# Mutations in a minibinder against a YhcG N-terminal domain-containing protein

The target is a YhcG N-terminal domain-containing protein from Bacteroidales.

Target sequence: MKTALSINQPFKDWVNHLKQDIRSAQIKAAVRVNSELLHLYWQLGAEIIERQKEMTWGSGFLEELSRELMAEFPDMKGFSYRNIRSIKQWYLFYNEPYTIWQQVVSKLGEEKFFSIPWGHHLYIISQCKEVNLFGERQLNNKTGNIYGR

Starting binder sequence: MSATEKVIKKMEKIEGAFIDKGKLSDDQKKEIMDSFAESKRIVRKAGEESDDDDDDDDDDDDDKFLKVLLKEYLKALIVAFVIVFQ

Here is the predicted structure of the unmutated complex.
């Protein structure tokens, strides 16, 4: 005799499908939130760079910005000083050199680029810094004794 | 080890990490593998051209080499992340 707690297979199958649907919905919502946040980060990065060119905002500028944003939006994570610096570095990475951004956009489109989670963007940049070091070291070794270059 | 070989080994390591996650369909794995294979081919070709160039080193050739390494690694990595999240 099966127990009342021996949940039949159709119920287990339904619950597992429901769990998958819930996870899919959570992922889709996170992607949309992530995309909107990354568009804001891109704009913020651009504005930070432009204002730094126009103003000699010294040390503490980004720290003060962080304090102001966190005071206004205490429920949001992402406006720590460290993350604001990352936003600036992320914008610079793709805009210097200019051709990287255009090639990424032509291959993927902005929609797919901004669909990548923020943590993965930071990982990508970190990995690319290592690649730059490999190339720079080899070119320095290849050229040997560089006179006035 | 050359910068070309270092980048290729780095690509292979990352590709393996994506493939081993176990949540990808066979089609997704194939797409990732094809993308990395193409990027490795382009990087190897750039490395061969750098090694076999004339003795006259050119700043444009150095710039092209650095750009190819970065560009192909970036493309492979971004494409893999997009495939995983689509």
């Amino acid at each position: 005799m099966k127990t009342a707690l021996s949940i039949n297979q159709p119920f287990k199958d339904w619950v597992n499908h429901l769990k998958q649907d819930i996870r899919s919905a959570q992922i889709k919502a996170a992607v949309r939130v992530n995309s909107e946040l990354l568009h804001l980060y891109w704009q913020l990065g651009a504005e930070i760079i432009e204002r730094q060119k126009e103003m000699t905002w010294g040390s503490g500028f980004l720290e003060e910005l962080s304090r102001e944003l966190m005071a206004e939006f205490p429920d949001m994570k992402g406006f720590s000083y460290r993350n604001i610096r990352s936003i600036k570095q992320w914008y610079l990475f793709y805009n210097e050199p200019y051709t990287i951004w255009q090639q990424v956009v032509s291959k993927l489109g902005e929609e797919k680029f901004f669909s990548i989670p923020w943590g993965h963007h930071l990982y990508i940049i970190s990995q690319c810094k290592e690649v730059n070091l490999f190339g720079e070291r080899q070119l320095n070794n290849k050229t040997g004794n560089i006179y006035g270059r | 080890m050359s910068a070309t070989e270092k980048v290729i080994k780095k690509m292979e390591k990352i590709e393996g990490a994506f493939i081993d996650k176990g949540k990808l369909s066979d089609d997704q794995k194939k797409e990732i593998m094809d993308s990395f294979a193409e990027s490795k081919r382009i990087v190897r070709k750039a490395g061969e051209e750098s090694d076999d160039d004339d003795d006259d080193d050119d700043d444009d050739d150095d710039d092209k080499f650095l750009k190819v390494l970065l560009k192909e690694y970036l493309k492979a990595l971004i494409v893999a992340f997009v495939i995983v999240f689509q």

All structures and binding outcomes described here are computational predictions, and none comes from an experiment.

## Helix 3 and its flanking contacts

Lys6→Glu/Phe65→Tyr/Leu70→Ala ranks worse than the starting binder, which remains the template, the best design so far and the parent of the next variant. In binder helix 3, Leu70 lies against target Ile100, Cys128 and Asn132, whereas alanine only grazes target Val131 and Asn132. That lost nonpolar surface plausibly outweighs the salt bridge that Glu6, in helix 1, gains with target Arg137. Position 65 stays marginal with either ring.

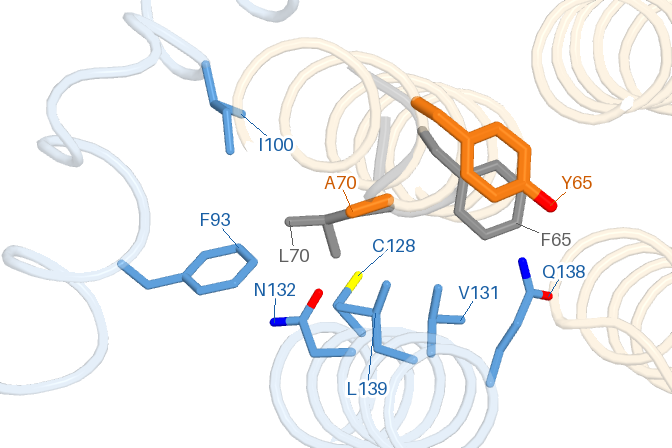
Leu70→Ala and Phe65→Tyr near target Ile100, Cys128, Asn132 and Gln138, with old side chains gray, new ones orange and target residues blue. Here and below, any dashes link polar atoms that lie close in one sampled model; the text follows the consensus of the predictions, so the two can differ.

Leu66→Tyr/Leu77→Arg/Phe81→His is predicted to bind far worse, and no reliable complex emerges. In the template, Leu66 meets target Gly135 and Leu139, Leu77 meets target Ile124 and Gln127, and Phe81 sits among target Ile116, His120, Tyr123 and Ile124. A charge and a more polar ring probably suit the shared isoleucine surface poorly.

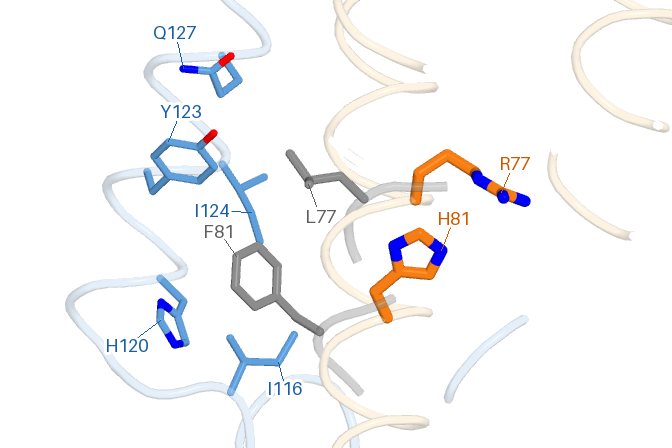
Phe81→His and Leu77→Arg, overlaid on the template's pose, near target Ile116, His120, Tyr123 and Ile124.

Ser50→Asp/Asp62→Trp/Phe81→Thr brings a large predicted loss, leaving the binder's placement uncertain. Ser50, in helix 2, has no lasting contact, and Asp62 borders target Leu139. Threonine is too short to replace the Phe81 ring between target Ile116 and Tyr123, a likely cause, although the bulky tryptophan may contribute.

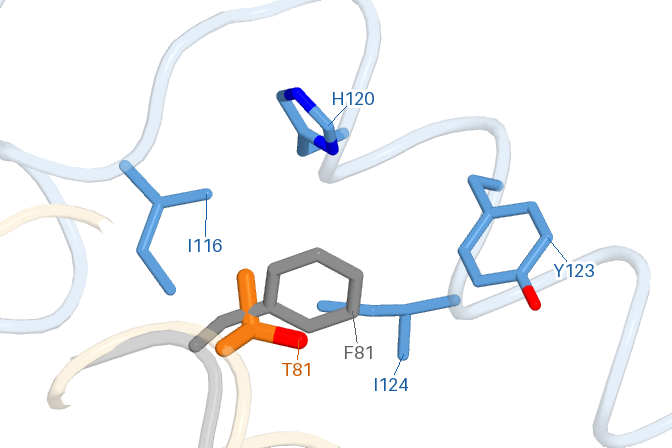
Phe81→Thr beside target Ile116, His120, Tyr123 and Ile124.

Ile14→Leu/Leu70→Gln/Leu74→Ile also ranks far worse, without a dependable binding mode. The template's Leu74 rests among target Phe93, Tyr94, Val104 and Cys128, while Ile14 touches target Tyr123 and Gln127. Isoleucine branches closer to the backbone than leucine and may fit the aromatic site less well, and Gln70 adds polarity one turn away.

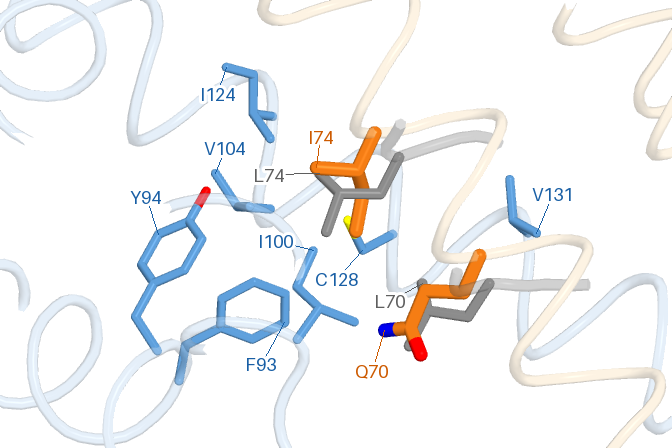
Leu74→Ile and Leu70→Gln near target Phe93, Tyr94, Ile100 and Cys128.

Ala3→Gly/Ile78→Ala/Val79→Phe is predicted to be very harmful, and its contacts cannot be assigned. Glycine removes the methyl group beside target Phe134 and Gln138, and alanine shortens a side chain that reaches target Leu108 and Ile124. A larger ring at position 79, which only brushes target Leu108 in the template, seems unable to compensate.

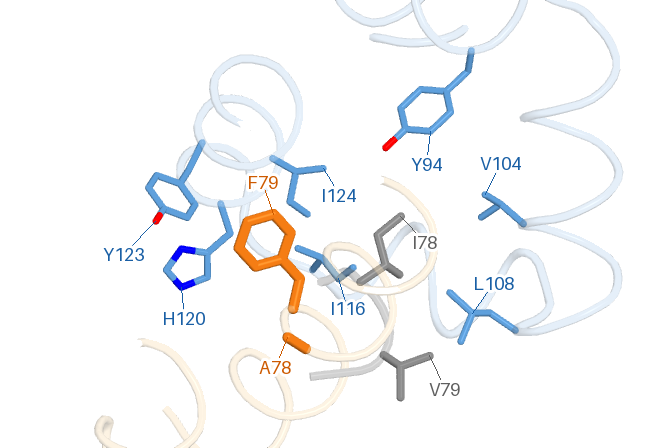
Ile78→Ala and Val79→Phe, superposed on the template's pose, near target Leu108 and Ile124.

Asp57→Thr/Leu74→Tyr/Val82→Phe ranks far below the template. Tyr74 keeps target Phe93 and Cys128 but trades Tyr94 and Val104 for Ile100, which binder Leu70 no longer reaches. Phe82 retains the valine's partners, target Leu108, Lys112 and Ile116, and loop position 57 stays clear of the interface. The larger rings may displace the binder, since its Lys10 also loses packing against target Gln127 and Glu130.

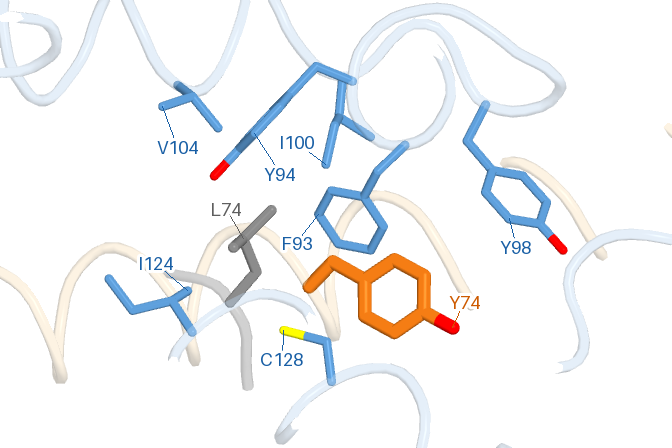
Leu74→Tyr among target Phe93, Tyr94, Ile100, Val104 and Cys128.

## The target surface from Phe93 to Leu139

Ala3→Leu/Lys71→Met/Ile78→Leu ranks better and becomes the template. Leu78 keeps target Leu108 and Ile124 and adds Val104 and Phe113, suggesting that leucine fills this hydrophobic pocket more fully. Met71 removes a charge and reaches target Ile100 as well as Gln103. Leu3 lies against target Phe134 and Gly135, without the alanine's backbone hydrogen bond to Gln138. Each could help, but none is tested alone.

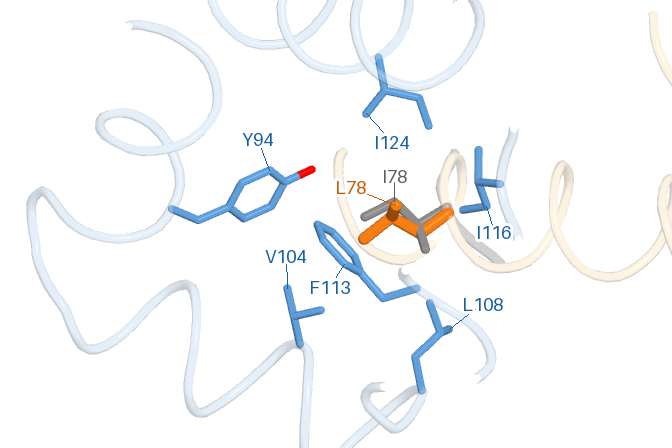
Ile78→Leu among target Val104, Leu108, Phe113 and Ile124.

For Leu70→Met/Lys75→Arg/Leu77→Phe, the predicted loss is large. Met70 shifts from target Val131 and Asn132 to Ile100 and Cys128, and Arg75 stays beside target Lys107 but lacks the lysine's hydrogen bond to Gln103. Phe77 spreads from target Ile124 onto Tyr123 and Gln127. Meanwhile binder Phe81 loses target Tyr123 and binder Leu78 loses target Val104, so the new ring may crowd its neighbours.

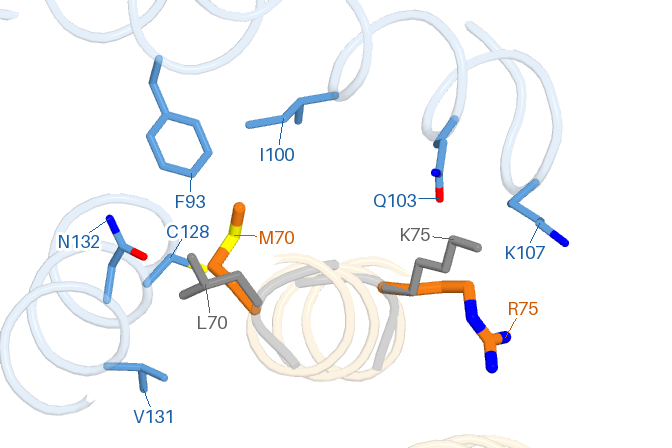
Leu70→Met and Lys75→Arg near target Ile100, Gln103, Lys107 and Cys128.

Ala37→Gly/Asp62→Leu/Tyr73→Leu is predicted to bind better, and all three mutations join the template. Leu62 replaces a carboxylate beside target Leu139 with a better-matched nonpolar group. Leu73 keeps target Cys128 but gives up the tyrosine's contact with Val131 and its hydrogen bond to Gln127. Binder Ile14 and Leu77 now touch target Gln127, and binder Val7 touches target Val131, perhaps because the smaller residue lets the helices settle. Position 37 makes no stable contact.

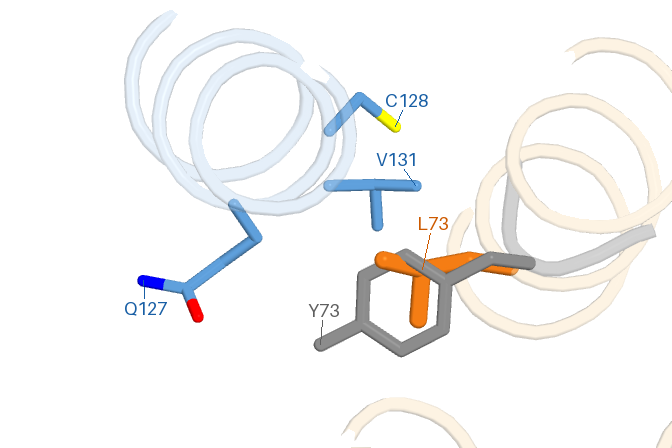
Tyr73→Leu beside target Gln127, Cys128 and Val131.

Leu3→Phe/Leu74→Val/Val82→Thr ranks far worse than this new template. Val74 still meets target Phe93 and Tyr94 but falls short of Cys128. Thr82 loses target Lys112 and brings a hydroxyl next to Leu108 and Ile116, while Phe3 exchanges target Gln138 for Val131. Reduced hydrophobic packing along helix 3 is a reasonable explanation.

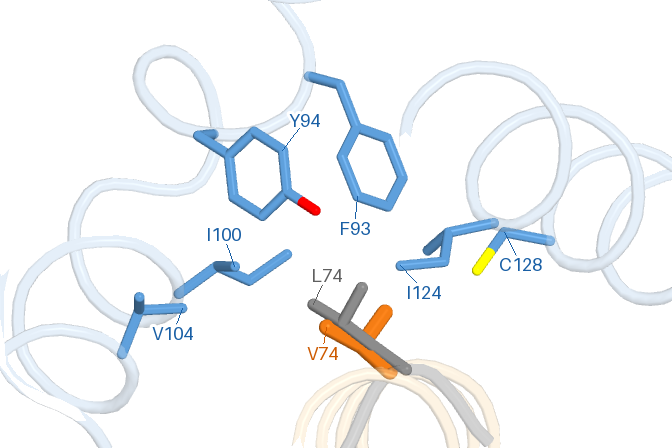
Leu74→Val near target Phe93, Tyr94 and Cys128.

Ile14→Lys/Leu66→Ile/Leu70→Lys is predicted to be strongly harmful and yields no trustworthy complex. In this template, Ile14 contacts target Gln127, Leu66 covers target Gly135, and Leu70 now rests against target Phe93. Lysine at position 70 may bury a charge without a partner, though the effects of the three mutations cannot be separated.

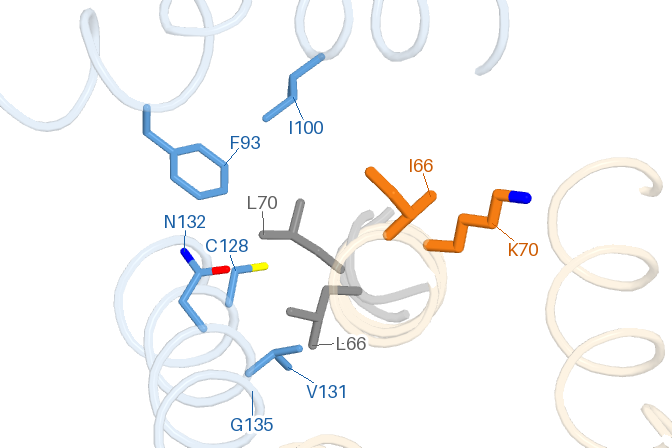
Leu66→Ile and Leu70→Lys, placed in the template's pose, near target Phe93, Val131 and Gly135.

## The pockets around target Ile116 and Ile124

Leu66→Glu/Leu77→Tyr/Phe85→Tyr ranks much worse, with the binding geometry unresolved. Glutamate places a charge where leucine covers target Gly135, and Tyr77 may be too large for the space by target Ile124 and Gln127. Tyr85 adds a hydroxyl to the ring that meets target Val31 and Pro117 in the template.

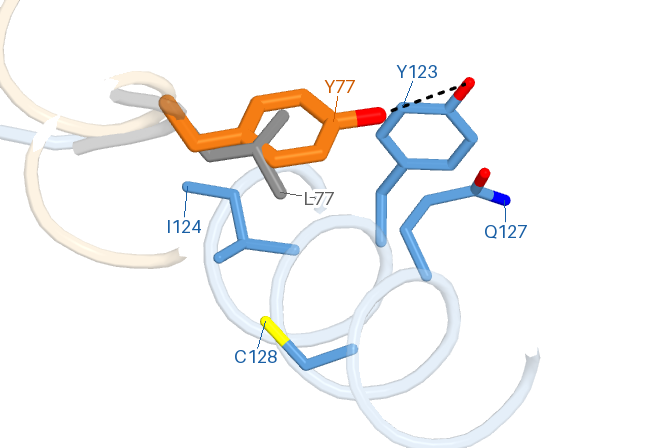
Leu77→Tyr beside target Tyr123, Ile124, Gln127 and Cys128.

Asp58→Glu/Leu69→Tyr/Leu78→Val gives a large predicted loss. Val78 keeps target Leu108 and picks up Ile116 but no longer reaches Val104, Phe113 or Ile124, which suggests an underfilled pocket. Binder Leu74 also loses target Phe93. At the periphery, Glu58 comes closer to target Lys142, and Tyr69 lacks the leucine's faint contact with target Val131.

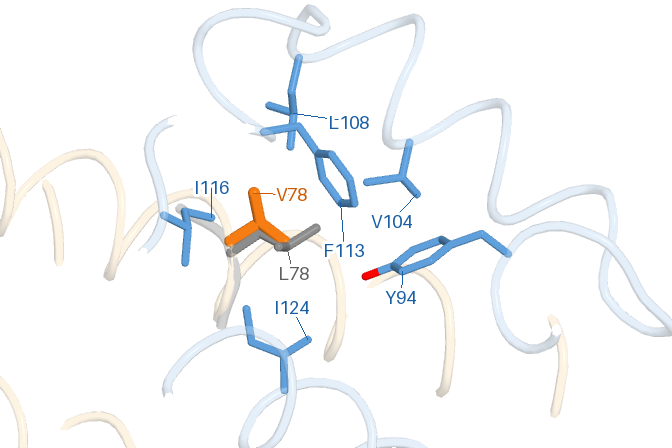
Leu78→Val among target Val104, Leu108, Phe113, Ile116 and Ile124.

Asp58→Ser/Leu78→Phe/Phe85→Tyr is predicted to bind worse. Phe78 extends to target Ile116 and His121 but leaves Val104, and binder Val82 loses target Leu108 and Ile116. The pocket therefore seems to admit a ring at a cost to the next helical turn. Tyr85 keeps target Pro117 but not Val31, and Ser58 drops a marginal contact with target Lys142.

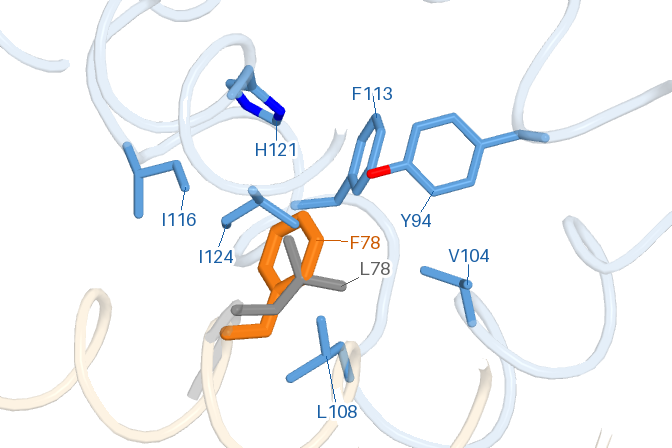
Leu78→Phe among target Leu108, Phe113, Ile116, His121 and Ile124.

Leu3→Met/Leu73→Ile/Leu77→Val ranks far worse, and the binder cannot be placed with confidence. All three positions stay hydrophobic, so the template's contacts, including those of Leu3 with target Phe134, Gly135 and Gln138, do not readily explain the size of the loss. Beta-branched residues on successive turns may weaken helix 3 or fit poorly against target Cys128 and Ile124.

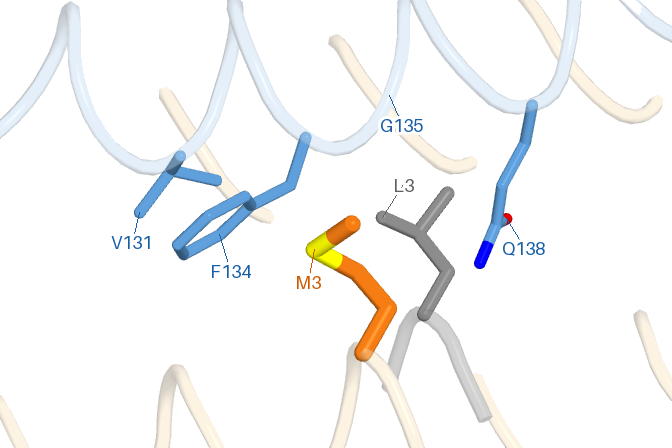
Leu3→Met near target Val131, Phe134, Gly135 and Gln138.

With Leu78→Tyr/Phe81→Leu/Phe85→Val, predicted binding is again far worse, and no convincing arrangement is found. Tyrosine brings bulk and a hydroxyl to the pocket by target Leu108 and Phe113. The other mutations remove the rings that cover target His120, Tyr123 and Pro117, probably leaving the end of helix 3 poorly anchored.

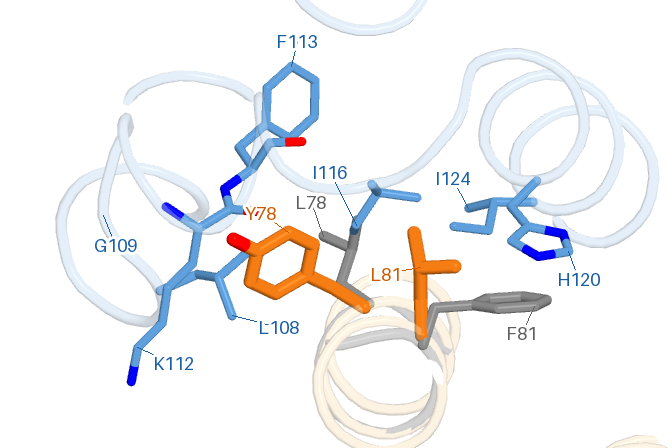
Leu78→Tyr and Phe81→Leu, overlaid on the template's pose, near target Leu108, Phe113, Ile116 and His120.

Leu77→Gly/Leu78→Phe/Phe85→Leu is a large predicted loss with no well-defined interface. Glycine removes the side chain facing target Ile124 and Gln127 and tends to destabilize helices. Because Phe78 appears earlier in a variant with a smaller loss, Gly77 or the missing ring beside target Pro117 likely contributes here.

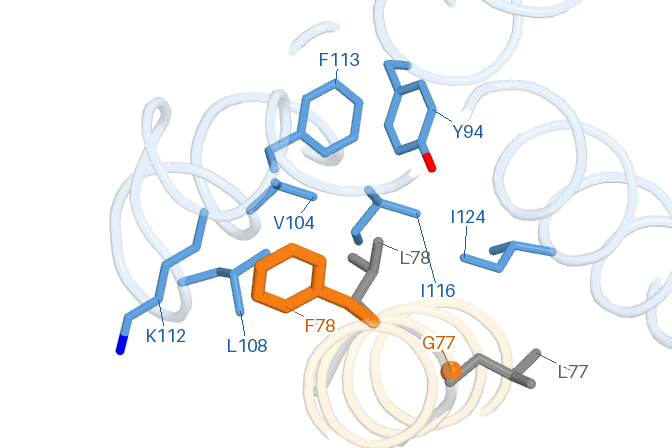
Leu78→Phe and Leu77→Gly, superposed on the template's pose, near target Leu108, Phe113 and Ile124.

## Helix 3 beside target Cys128

Leu70→Ile/Leu73→Asn/Val82→Glu ranks far below the template and has no credible bound structure. Asn73 puts an amide where leucine meets target Cys128, and Ile70 changes the shape presented to target Phe93. Glu82 could pair with target Lys112, but its charge would also lie near Leu108 and Ile116, presumably at a cost.

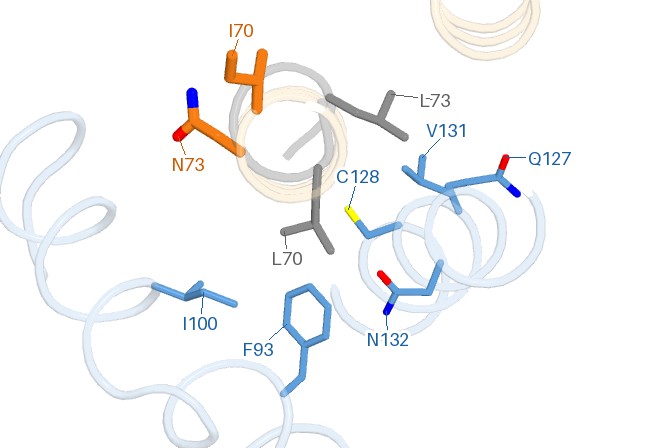
Leu73→Asn and Leu70→Ile, placed in the template's pose, near target Phe93, Cys128 and Val131.

Asp59→Tyr/Leu73→Ile/Phe81→Asp is predicted to bind far worse, and its contacts remain undetermined. The template's Asp59 only skims target Leu139, and Ile73 alters the branching beside target Cys128. The likeliest cause is Asp81, a small charged residue in place of the ring against target Ile116, His120, Tyr123 and Ile124.

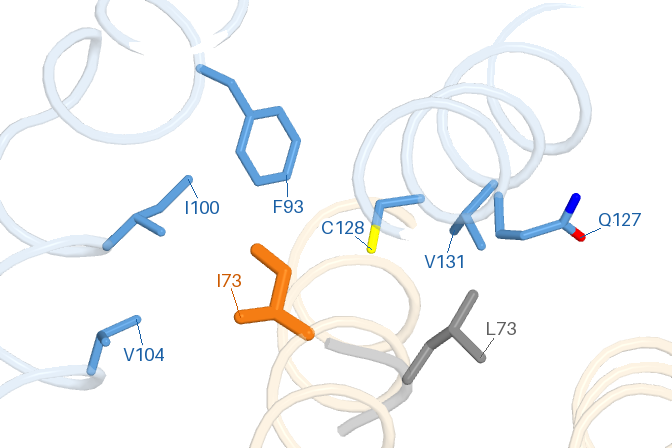
Leu73→Ile, overlaid on the template's pose, near target Gln127, Cys128 and Val131.

## The whole complex

The best design carries Ala3→Leu/Ala37→Gly/Asp62→Leu/Lys71→Met/Tyr73→Leu/Ile78→Leu. It ranks far better than the starting binder, and its interface is predicted with confidence.

Final binder sequence: MSLTEKVIKKMEKIEGAFIDKGKLSDDQKKEIMDSFGESKRIVRKAGEESDDDDDDDDDDDLDKFLKVLLMELLKALLVAFVIVFQ

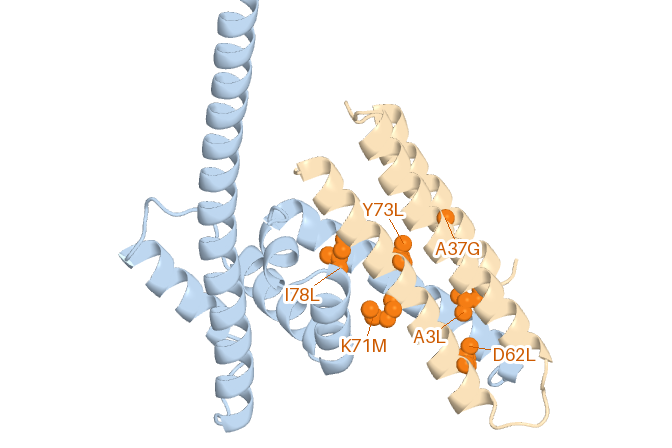
The final complex, with the target pale blue, the binder pale orange and side chains that differ from the start as orange spheres.

## What the target wants from a binder

The predictions favor a continuous hydrophobic face on binder helix 3, although every preference is inferred from mutations made in groups. At its core, they favor Leu74 against target Phe93, Tyr94 and Cys128, Leu78 among target Val104, Leu108, Phe113 and Ile124, and Phe81 against target Ile116, His120, Tyr123 and Ile124. Leucines at binder positions 62, 66, 70, 73 and 77 extend this face, along with Met71. Val82 and Phe85 complete it near target Ile116 and Pro117.

Helix 1 supports the interface with Leu3 by target Phe134 and Gly135 and with Lys10, which forms a hydrogen bond to target Gln127 and a salt bridge to Glu130. Lys10 is never varied, so its importance is untested.

The predictions disfavor charged, polar or much smaller residues on the hydrophobic face, aromatic rings at binder positions 74, 77 and 78, and isoleucine or valine in place of the core leucines. Matching the shape of each pocket appears to matter more than adding bulk.